Scientist: The target is a putative pterin-4-alpha-carbinolamine dehydratase from Streptomyces.

Its sequence is: MPSAPLSQKEIEDRLRELPGWAFEDDRIIRTYRLATHFAASALVAHIACLQQELDHHSDLTLGYNTVRLSVHTHDAGGVVTEKDFELAERVASLAPSHGAS

The starting minibinder is: SNFAKQLEIFFNLVSQHAEETPEVKKIQKDIEAAIKELKKLPKGKQAAQVKKIIELLYQYLKLLIKQDPEAEEFYKAFKLIAPDILELLKNQ

The predicted pose of the binder on its target:
């Protein structure tokens, strides 16, 4: 079953609890900066394992010192759902252990 | 949960940063073989093989840290990942 779309208000309310995350183009987006390329690569590895655990994936981009997530739910028509926030909240919770900003 | 995919993703990403010495090639082969065997095991019979792969990955990461101390970042990440995998195994 596809997840139900969240309303604009629901998205805005949830984003207040997620510093640095933004809503753009029917996606929630975060770019983390790290001190080194190894640290960025390690964060990507951790997020990729988390995404496999949750069976929910994002557009995950490794830059030299950055990690960008762009999250939405394809099977709901390319909109934001509760599954996107579950992933975002888990990523936000693990990011400090990597020194990500 | 697909433990083989989680462990394989981590292994492949880490391996992009490895200098290919004979020691590294040997443990890479051991990990690859162990993951291949894990994929053959039915759900509920994977715990011993998952634990074996986790131990091999710790050994691998220690070799990479000797090559480049910045690889400590992968070790720190794996210390967070491995307990979560072991906890999920308990529920299988």
């Amino acid at each position: 079953m596809p997840s139900a779309p969240l309303s604009q208000k629901e998205i805005e309310d949830r984003l207040r609890e997620l510093p640095g995350w933004a809503f753009e183009d029917d996606r929630i987006i975060r770019t983390y900066r790290l001190a080194t390329h190894f640290a960025a690569s390690a964060l990507v590895a951790h997020i990729a394992c988390l995404q496999q655990e949750l069976d929910h994936h994002s557009d995950l981009t490794l830059g030299y010192n950055t990690v960008r997530l762009s999250v939405h739910t394809h099977d709901a028509g390319g909109v934001v759902t509760e599954k996107d926030f579950e992933l975002a909240e888990r990523v936000a919770s693990l990011a400090p252990s990597h020194g990500a900003s | 949960s697909n433990f083989a995919k989680q462990l394989e993703i981590f292994f492949n990403l880490v391996s992009q940063h490895a200098e290919e010495t004979p020691e590294v090639k040997k443990i890479q082969k051991d990990i690859e073989a162990a993951i291949k065997e894990l994929k053959k095991l039915p759900k509920g019979k994977q715990a011993a093989q998952v634990k074996k792969i986790i131990e091999l990955l710790y050994q691998y990461l220690k070799l990479l840290i000797k090559q480049d101390p910045e690889a400590e970042e992968f070790y720190k990440a794996f210390k967070l990942i491995a307990p979560d995998i072991l906890e999920l195994l308990k529920n299988q």

Colleague: All the structures and binding changes we discuss are computed predictions, not laboratory observations.

Scientist: The first step is E70D, in the binder's helix 4. How does it fare?

Colleague: It is computed to be unfavorable, so the starting design remains the running best. The binder's Glu70 rests against the target's Phe38. Aspartate keeps the negative charge on a side chain one methylene shorter, but the variant cannot be placed reliably on the target, so its contacts are unknown.

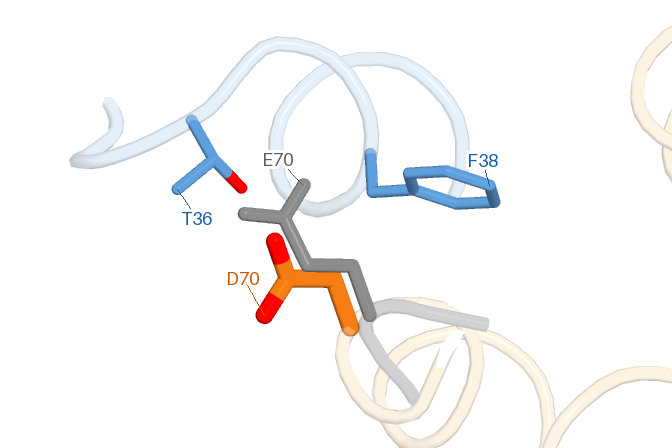
E70D near the target's Thr36 and Phe38, with the old side chain in gray, the new one in orange and target residues in blue. The close-ups each come from a single predicted structure, whose polar contacts are dashed; only those that persist from model to model count as bonds in the text.

Scientist: What does K5Q do, in helix 1?

Colleague: It is predicted to improve binding and joins the running best. The binder's Lys5 lies against the target's Gln52; glutamine keeps that contact and adds a hydrogen bond to it. Amides can both donate and accept hydrogen bonds, which may explain the gain. Nearby, the binder's Phe10 picks up the target's Cys49, while the binder's Gln6 loses its hydrogen bond to the Cys49 backbone.

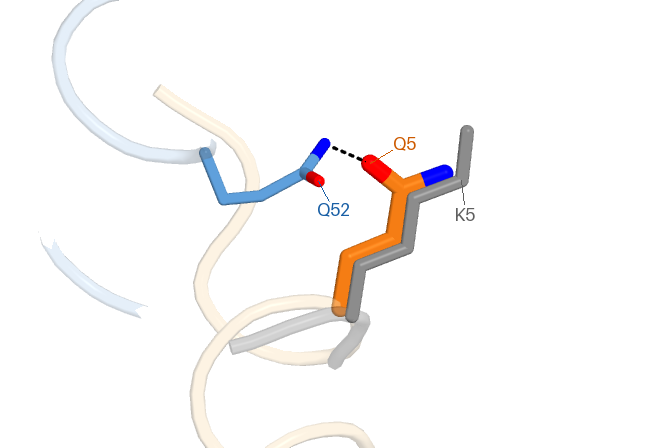
K5Q beside the target's Gln52.

Scientist: And E70D again, now with Gln5 in the binder?

Colleague: The variant is inferior by the score and is dropped. This time Asp70 is seen against the target's Phe38, just as Glu70 is, so the contacts don't explain the loss.

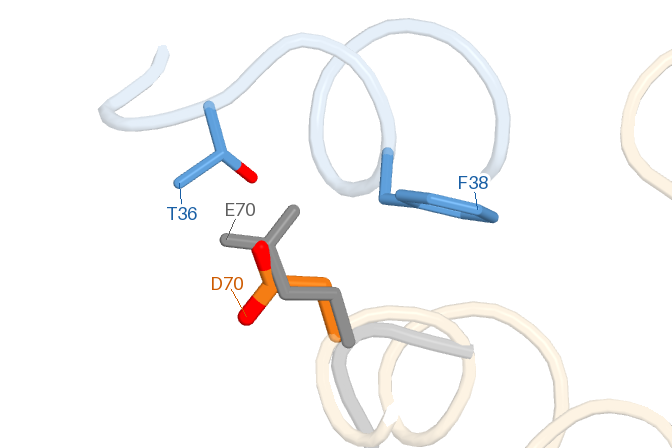
E70D with the target's Thr36 and Phe38.

Scientist: Further along helix 4, what comes of F74N?

Colleague: It is predicted to impair binding severely. The binder's Phe74 sits against the target's Phe38, Ser41 and Ala42, and with asparagine no dependable binding arrangement emerges. A small polar amide is probably a poor replacement for an aromatic ring covering this largely nonpolar patch. Phe74 stays.

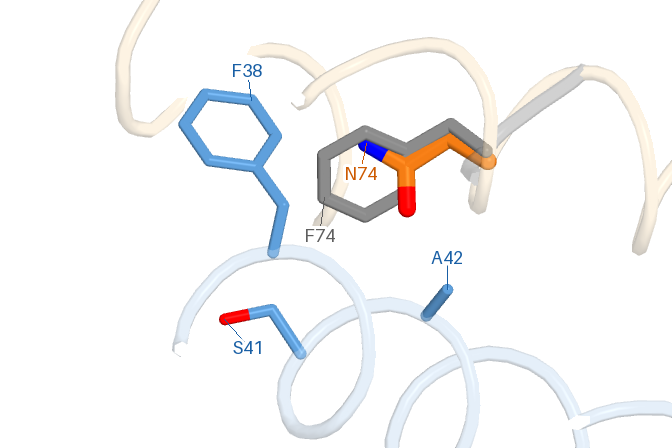
F74N, with the variant laid onto the earlier design's pose, beside the target's Phe38, Ser41 and Ala42.

Scientist: What about the neighboring substitution, E73D?

Colleague: That is computed to be strongly unfavorable and is discarded. The binder's Glu73 lies across the target's Phe38 and Ala39, whereas the aspartate variant's position on the target is uncertain. The charge is unchanged, which suggests that a negative charge alone is not enough here.

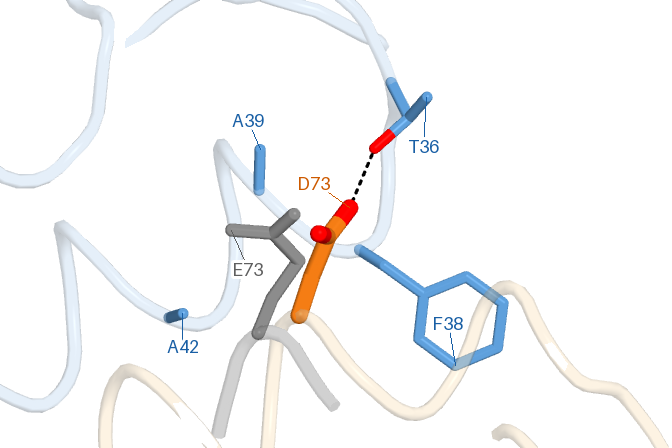
E73D among the target's Thr36, Phe38, Ala39 and Ala42.

Scientist: Back in helix 1, how does Q6F compare with the running best?

Colleague: It is far inferior by the score, so glutamine remains. The binder's Gln6 contacts the target's Gln52 and Glu53, both polar. A bulky ring with no hydrogen-bonding groups may fit badly there, although the variant's complex is too uncertain to show that.

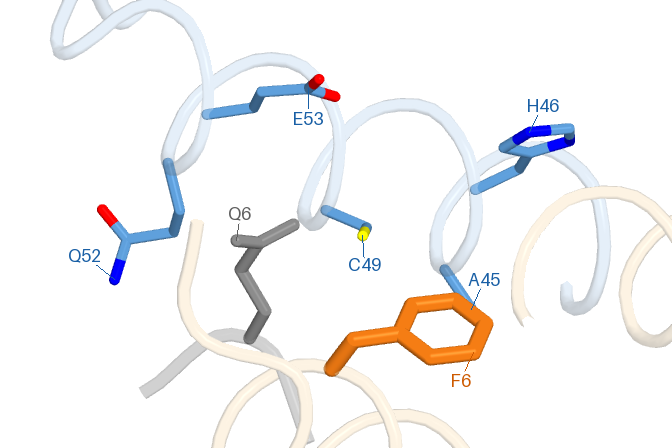
Q6F with the target's Ala45, His46, Cys49, Gln52 and Glu53.

Scientist: The next step is E72I, in helix 4. What is the prediction?

Colleague: The substitution is predicted to be helpful and is carried forward alongside K5Q. Neither Glu72 nor Ile72 of the binder holds a consistent contact with the target, so the interface offers no explanation. Removing a negative charge from a glutamate-rich stretch might affect the binder's own helix, but that is conjecture.

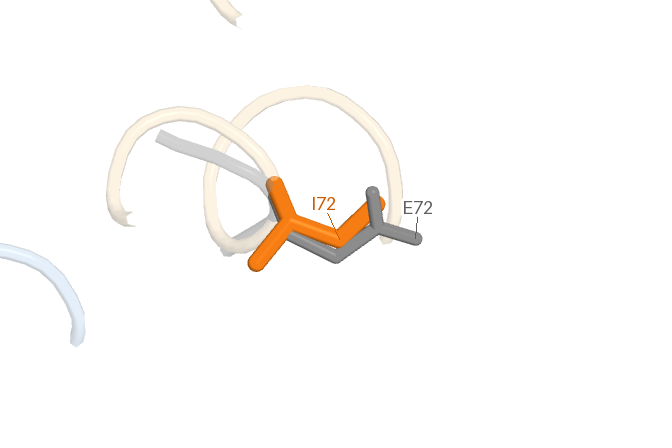
E72I, with no target residue close enough to be drawn.

Scientist: What happens with L13F, in helix 1?

Colleague: It is predicted to impair binding and is not kept. The binder's Leu13 touches the target's Ala45, and phenylalanine spreads to Val44 and Ala48 as well. The binder's Gln5 also gains contact with the target's Gln52, and the binder's His17 a hydrogen bond to the target's Ser41. These additions don't account for a loss; perhaps the rigid ring is awkward to accommodate against the target helix.

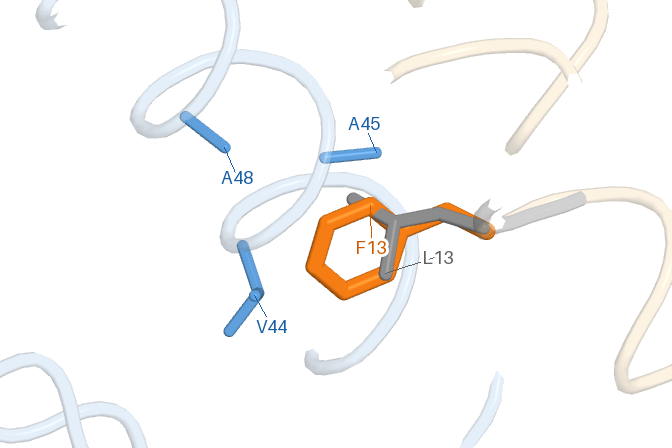
L13F beside the target's Val44, Ala45 and Ala48.

Scientist: How does E73S turn out, in helix 4?

Colleague: It is predicted to be very harmful, leaving the running best unchanged. The binder's Ser73 still meets the target's Phe38 and Ala39, as Glu73 does, so the contact partners don't explain it. Serine lacks both the length and the charge of glutamate, and either could matter.

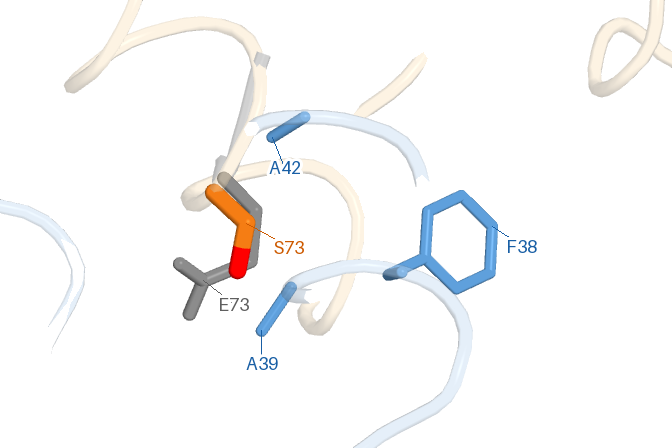
E73S with the target's Phe38, Ala39 and Ala42.

Scientist: And A77G, a turn further along that helix?

Colleague: This one is computed to be highly unfavorable, so alanine stays. The binder's Ala77 only grazes the target's Ala42, His46 and His98, and glycine just brushes Ala42 and His98. Other contacts shift: the binder's Leu80 leaves the target's His46 for Ser97 and His98, the binder's Gln6 trades the target's Glu53 for Cys49, and the binder's Ile9 loses the target's Gln52. Glycine tends to destabilize helices, and losing the methyl group may also change how the binder sits.

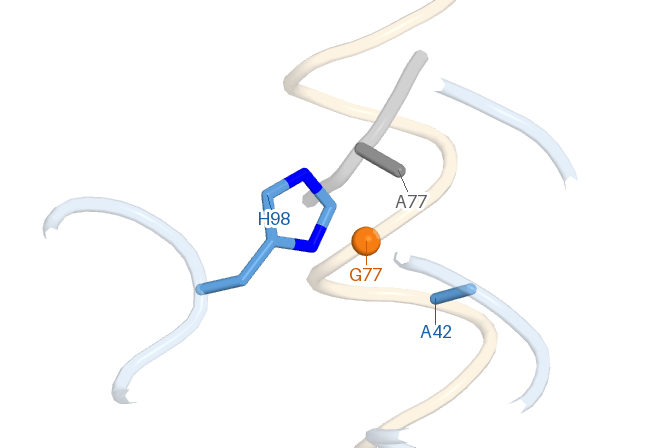
A77G near the target's Ala42 and His98.

Scientist: What is the effect of I9Y, in helix 1?

Colleague: By the score it is far inferior, and it is set aside. The binder's Ile9 nestles against the target's Ala48 and Gln52, while the tyrosine variant yields no trustworthy complex. The long phenol side chain may simply need more room than this site provides.

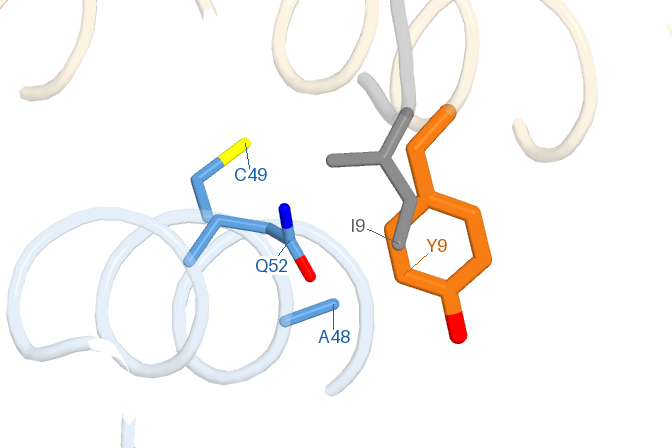
I9Y with the target's Ala48, Cys49 and Gln52.

Scientist: In the same helix, what does Q6G give?

Colleague: It is predicted to impair binding greatly and is rejected. The binder's Gln6 reaches the target's Gln52 and Glu53, whereas glycine only skims Cys49. The binder's Ile9, Glu70 and Glu73 also lose contact with the target's Gln52, Phe38 and Ala39, respectively. Losses in both binding helices suggest that the disturbance spreads well beyond the missing side chain.

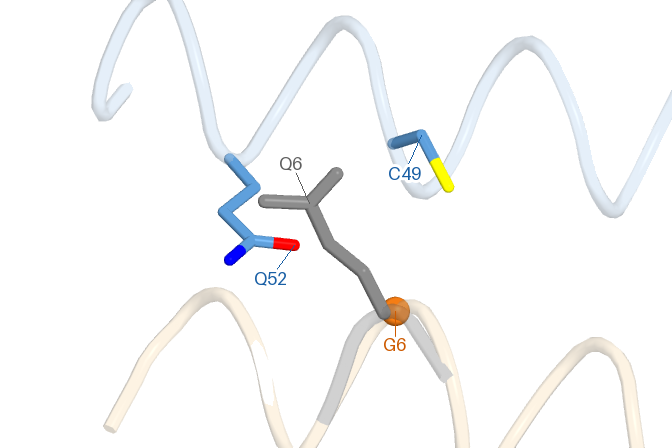
Q6G, with the old binder laid onto the new pose, near the target's Cys49 and Gln52.

Scientist: What about L80G, in helix 4?

Colleague: That substitution is predicted to be very harmful, so leucine is retained. The binder's Leu80 leans on the target's His46, and without it the binder's placement is unresolved. Glycine removes the nonpolar surface that meets the histidine and makes the backbone more flexible; either effect could be responsible.

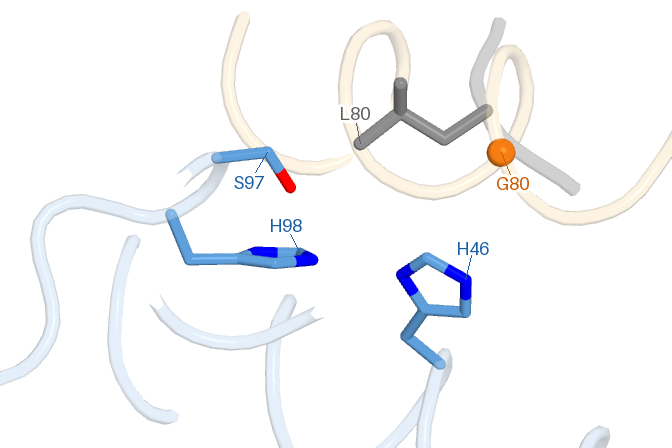
L80G beside the target's His46, Ser97 and His98.

Scientist: How does the design respond to E73A?

Colleague: The change is computed to be strongly unfavorable and is not adopted. The binder's Ala73 keeps glutamate's contact with the target's Phe38 but loses Ala39. The binder's Gln5 gains contact with the target's Gln52, and the binder's His17 hydrogen-bonds to the target's Ser41, evidently without compensating. Alanine suits helices well, so weaker helix formation is an unlikely cause.

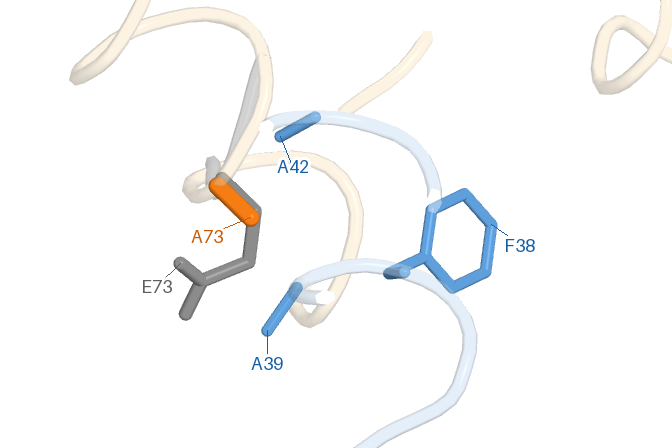
E73A with the target's Phe38, Ala39 and Ala42.

Scientist: And Q6V, in helix 1?

Colleague: Valine is far inferior by the score, and the binder keeps Gln6. Val6 still touches the target's Gln52 but has Cys49 in place of Glu53, and the binder's Asp84 now lies near the like-charged Glu53. Since phenylalanine, glycine and valine all fare badly, this position seems to prefer a flexible polar side chain with glutamine's reach.

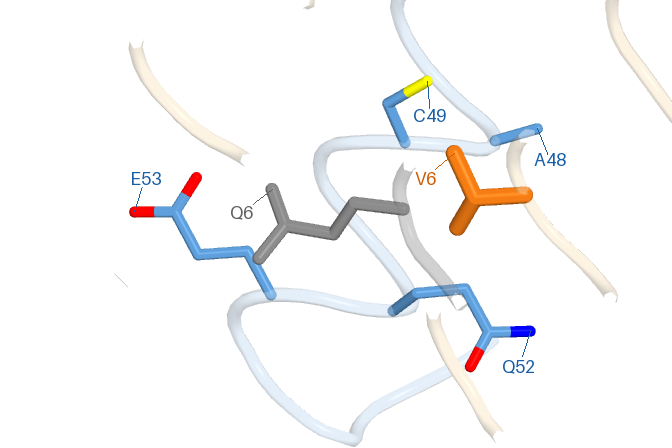
Q6V among the target's Ala48, Cys49, Gln52 and Glu53.

Scientist: Two turns along that helix, what does L13I do?

Colleague: It is computed to be favorable and enters the running best. Where the binder's Leu13 touches the target's Ala45, isoleucine reaches Val44 too. Phenylalanine also reaches Val44 and loses ground, so that contact alone can't be the reason. Isoleucine keeps leucine's size but branches nearer the backbone, a shape that may fit this nonpolar patch better.

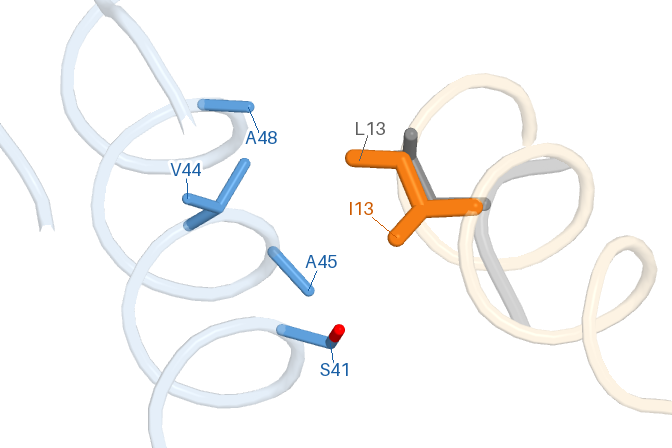
L13I beside the target's Ser41, Val44, Ala45 and Ala48.

Scientist: What follows from E73K, in helix 4?

Colleague: It is predicted to impair binding sharply, so the binder's Glu73 stays. Lysine keeps the target's Ala39 but loses Phe38. The binder's Glu70 gains a hydrogen bond to the target's Thr36, while the binder's Gln6 and Ile9 lose the target's Glu53 and Cys49, respectively. Lysine has length without the negative charge, aspartate the charge without the length, and serine and alanine neither, so the site may need both.

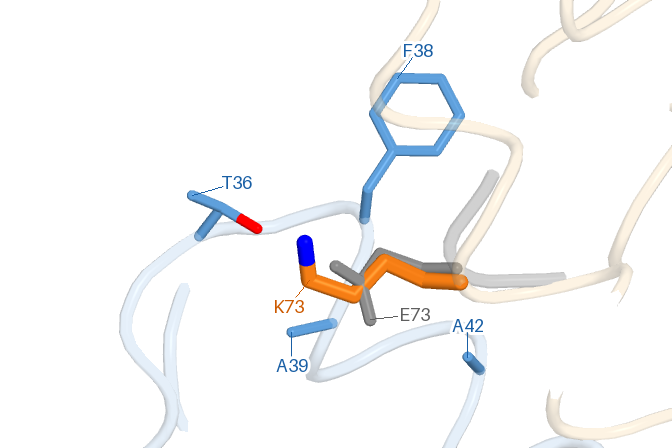
E73K with the target's Thr36, Phe38, Ala39 and Ala42.

Scientist: How does D84R fare, further along helix 4?

Colleague: It is predicted to improve binding and is kept. The binder's Asp84 has no persistent target contact at this stage, though in the starting design it lies near the target's Glu53, another acid. The longer, positive arginine forms a salt bridge with Glu53. It also approaches the target's positive Arg90, but the attraction apparently outweighs that repulsion.

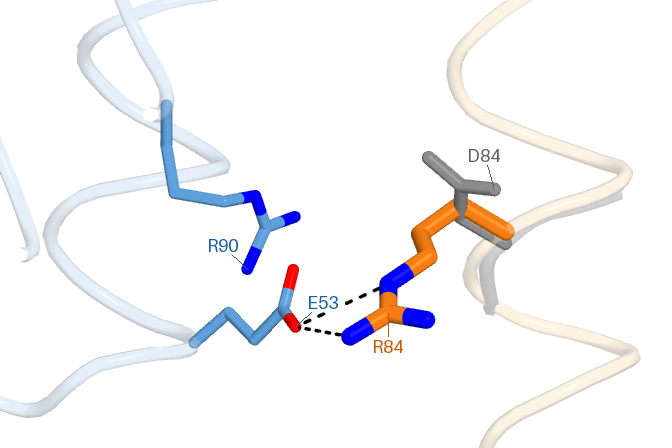
D84R with the target's Glu53 and Arg90.

Scientist: Which design is the best overall?

Colleague: The one combining K5Q, E72I, L13I and D84R. It is far superior to the start by the score, and its interface is predicted with confidence.

Its sequence is: SNFAQQLEIFFNIVSQHAEETPEVKKIQKDIEAAIKELKKLPKGKQAAQVKKIIELLYQYLKLLIKQDPEAIEFYKAFKLIAPRILELLKNQ

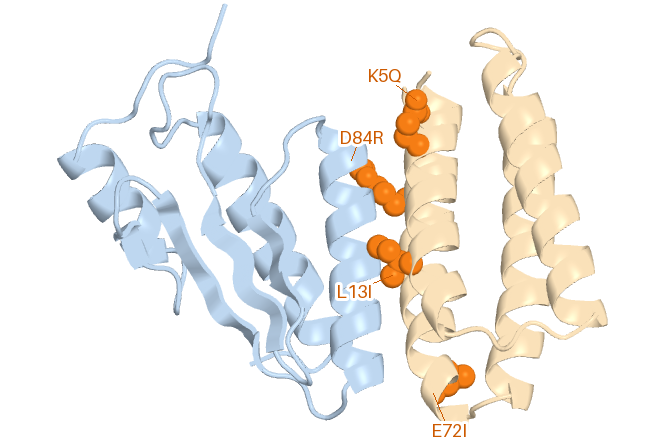
The whole final complex, with the target in pale blue, the binder in pale orange and the side chains that differ from the start as orange spheres.

Scientist: So what does this target want from a binder?

Colleague: The predictions favor a pair of helices covering the target's helical face from Phe38 to Glu53. At the Phe38 end, they favor the binder's aromatic Phe74 with full-length glutamates at positions 70 and 73. In the middle, the target's Ala45, His46, Ala48 and Cys49 are met by the binder's nonpolar Ile9, Phe10, Ile13, Leu80 and Ile81, though Phe10 and Ile81 are untested by substitution. At the polar end, around the target's Gln52 and Glu53, the favored binder residues are glutamine at position 6 and arginine at 84.

The binder's Gln5 and Ile72 are favored too, for less certain reasons: neither is a steady contact in the final complex, where Ile13's contact with the target's Val44 also fades. The predictions argue against aromatic rings at binder positions 6, 9 and 13, glycine at 6, 77 and 80, valine at 6, asparagine at 74, shortening Glu70 or Glu73, and reversing the charge of Glu73. Overall, they favor side chains matched in size and charge to their sites over those that merely touch more of the target.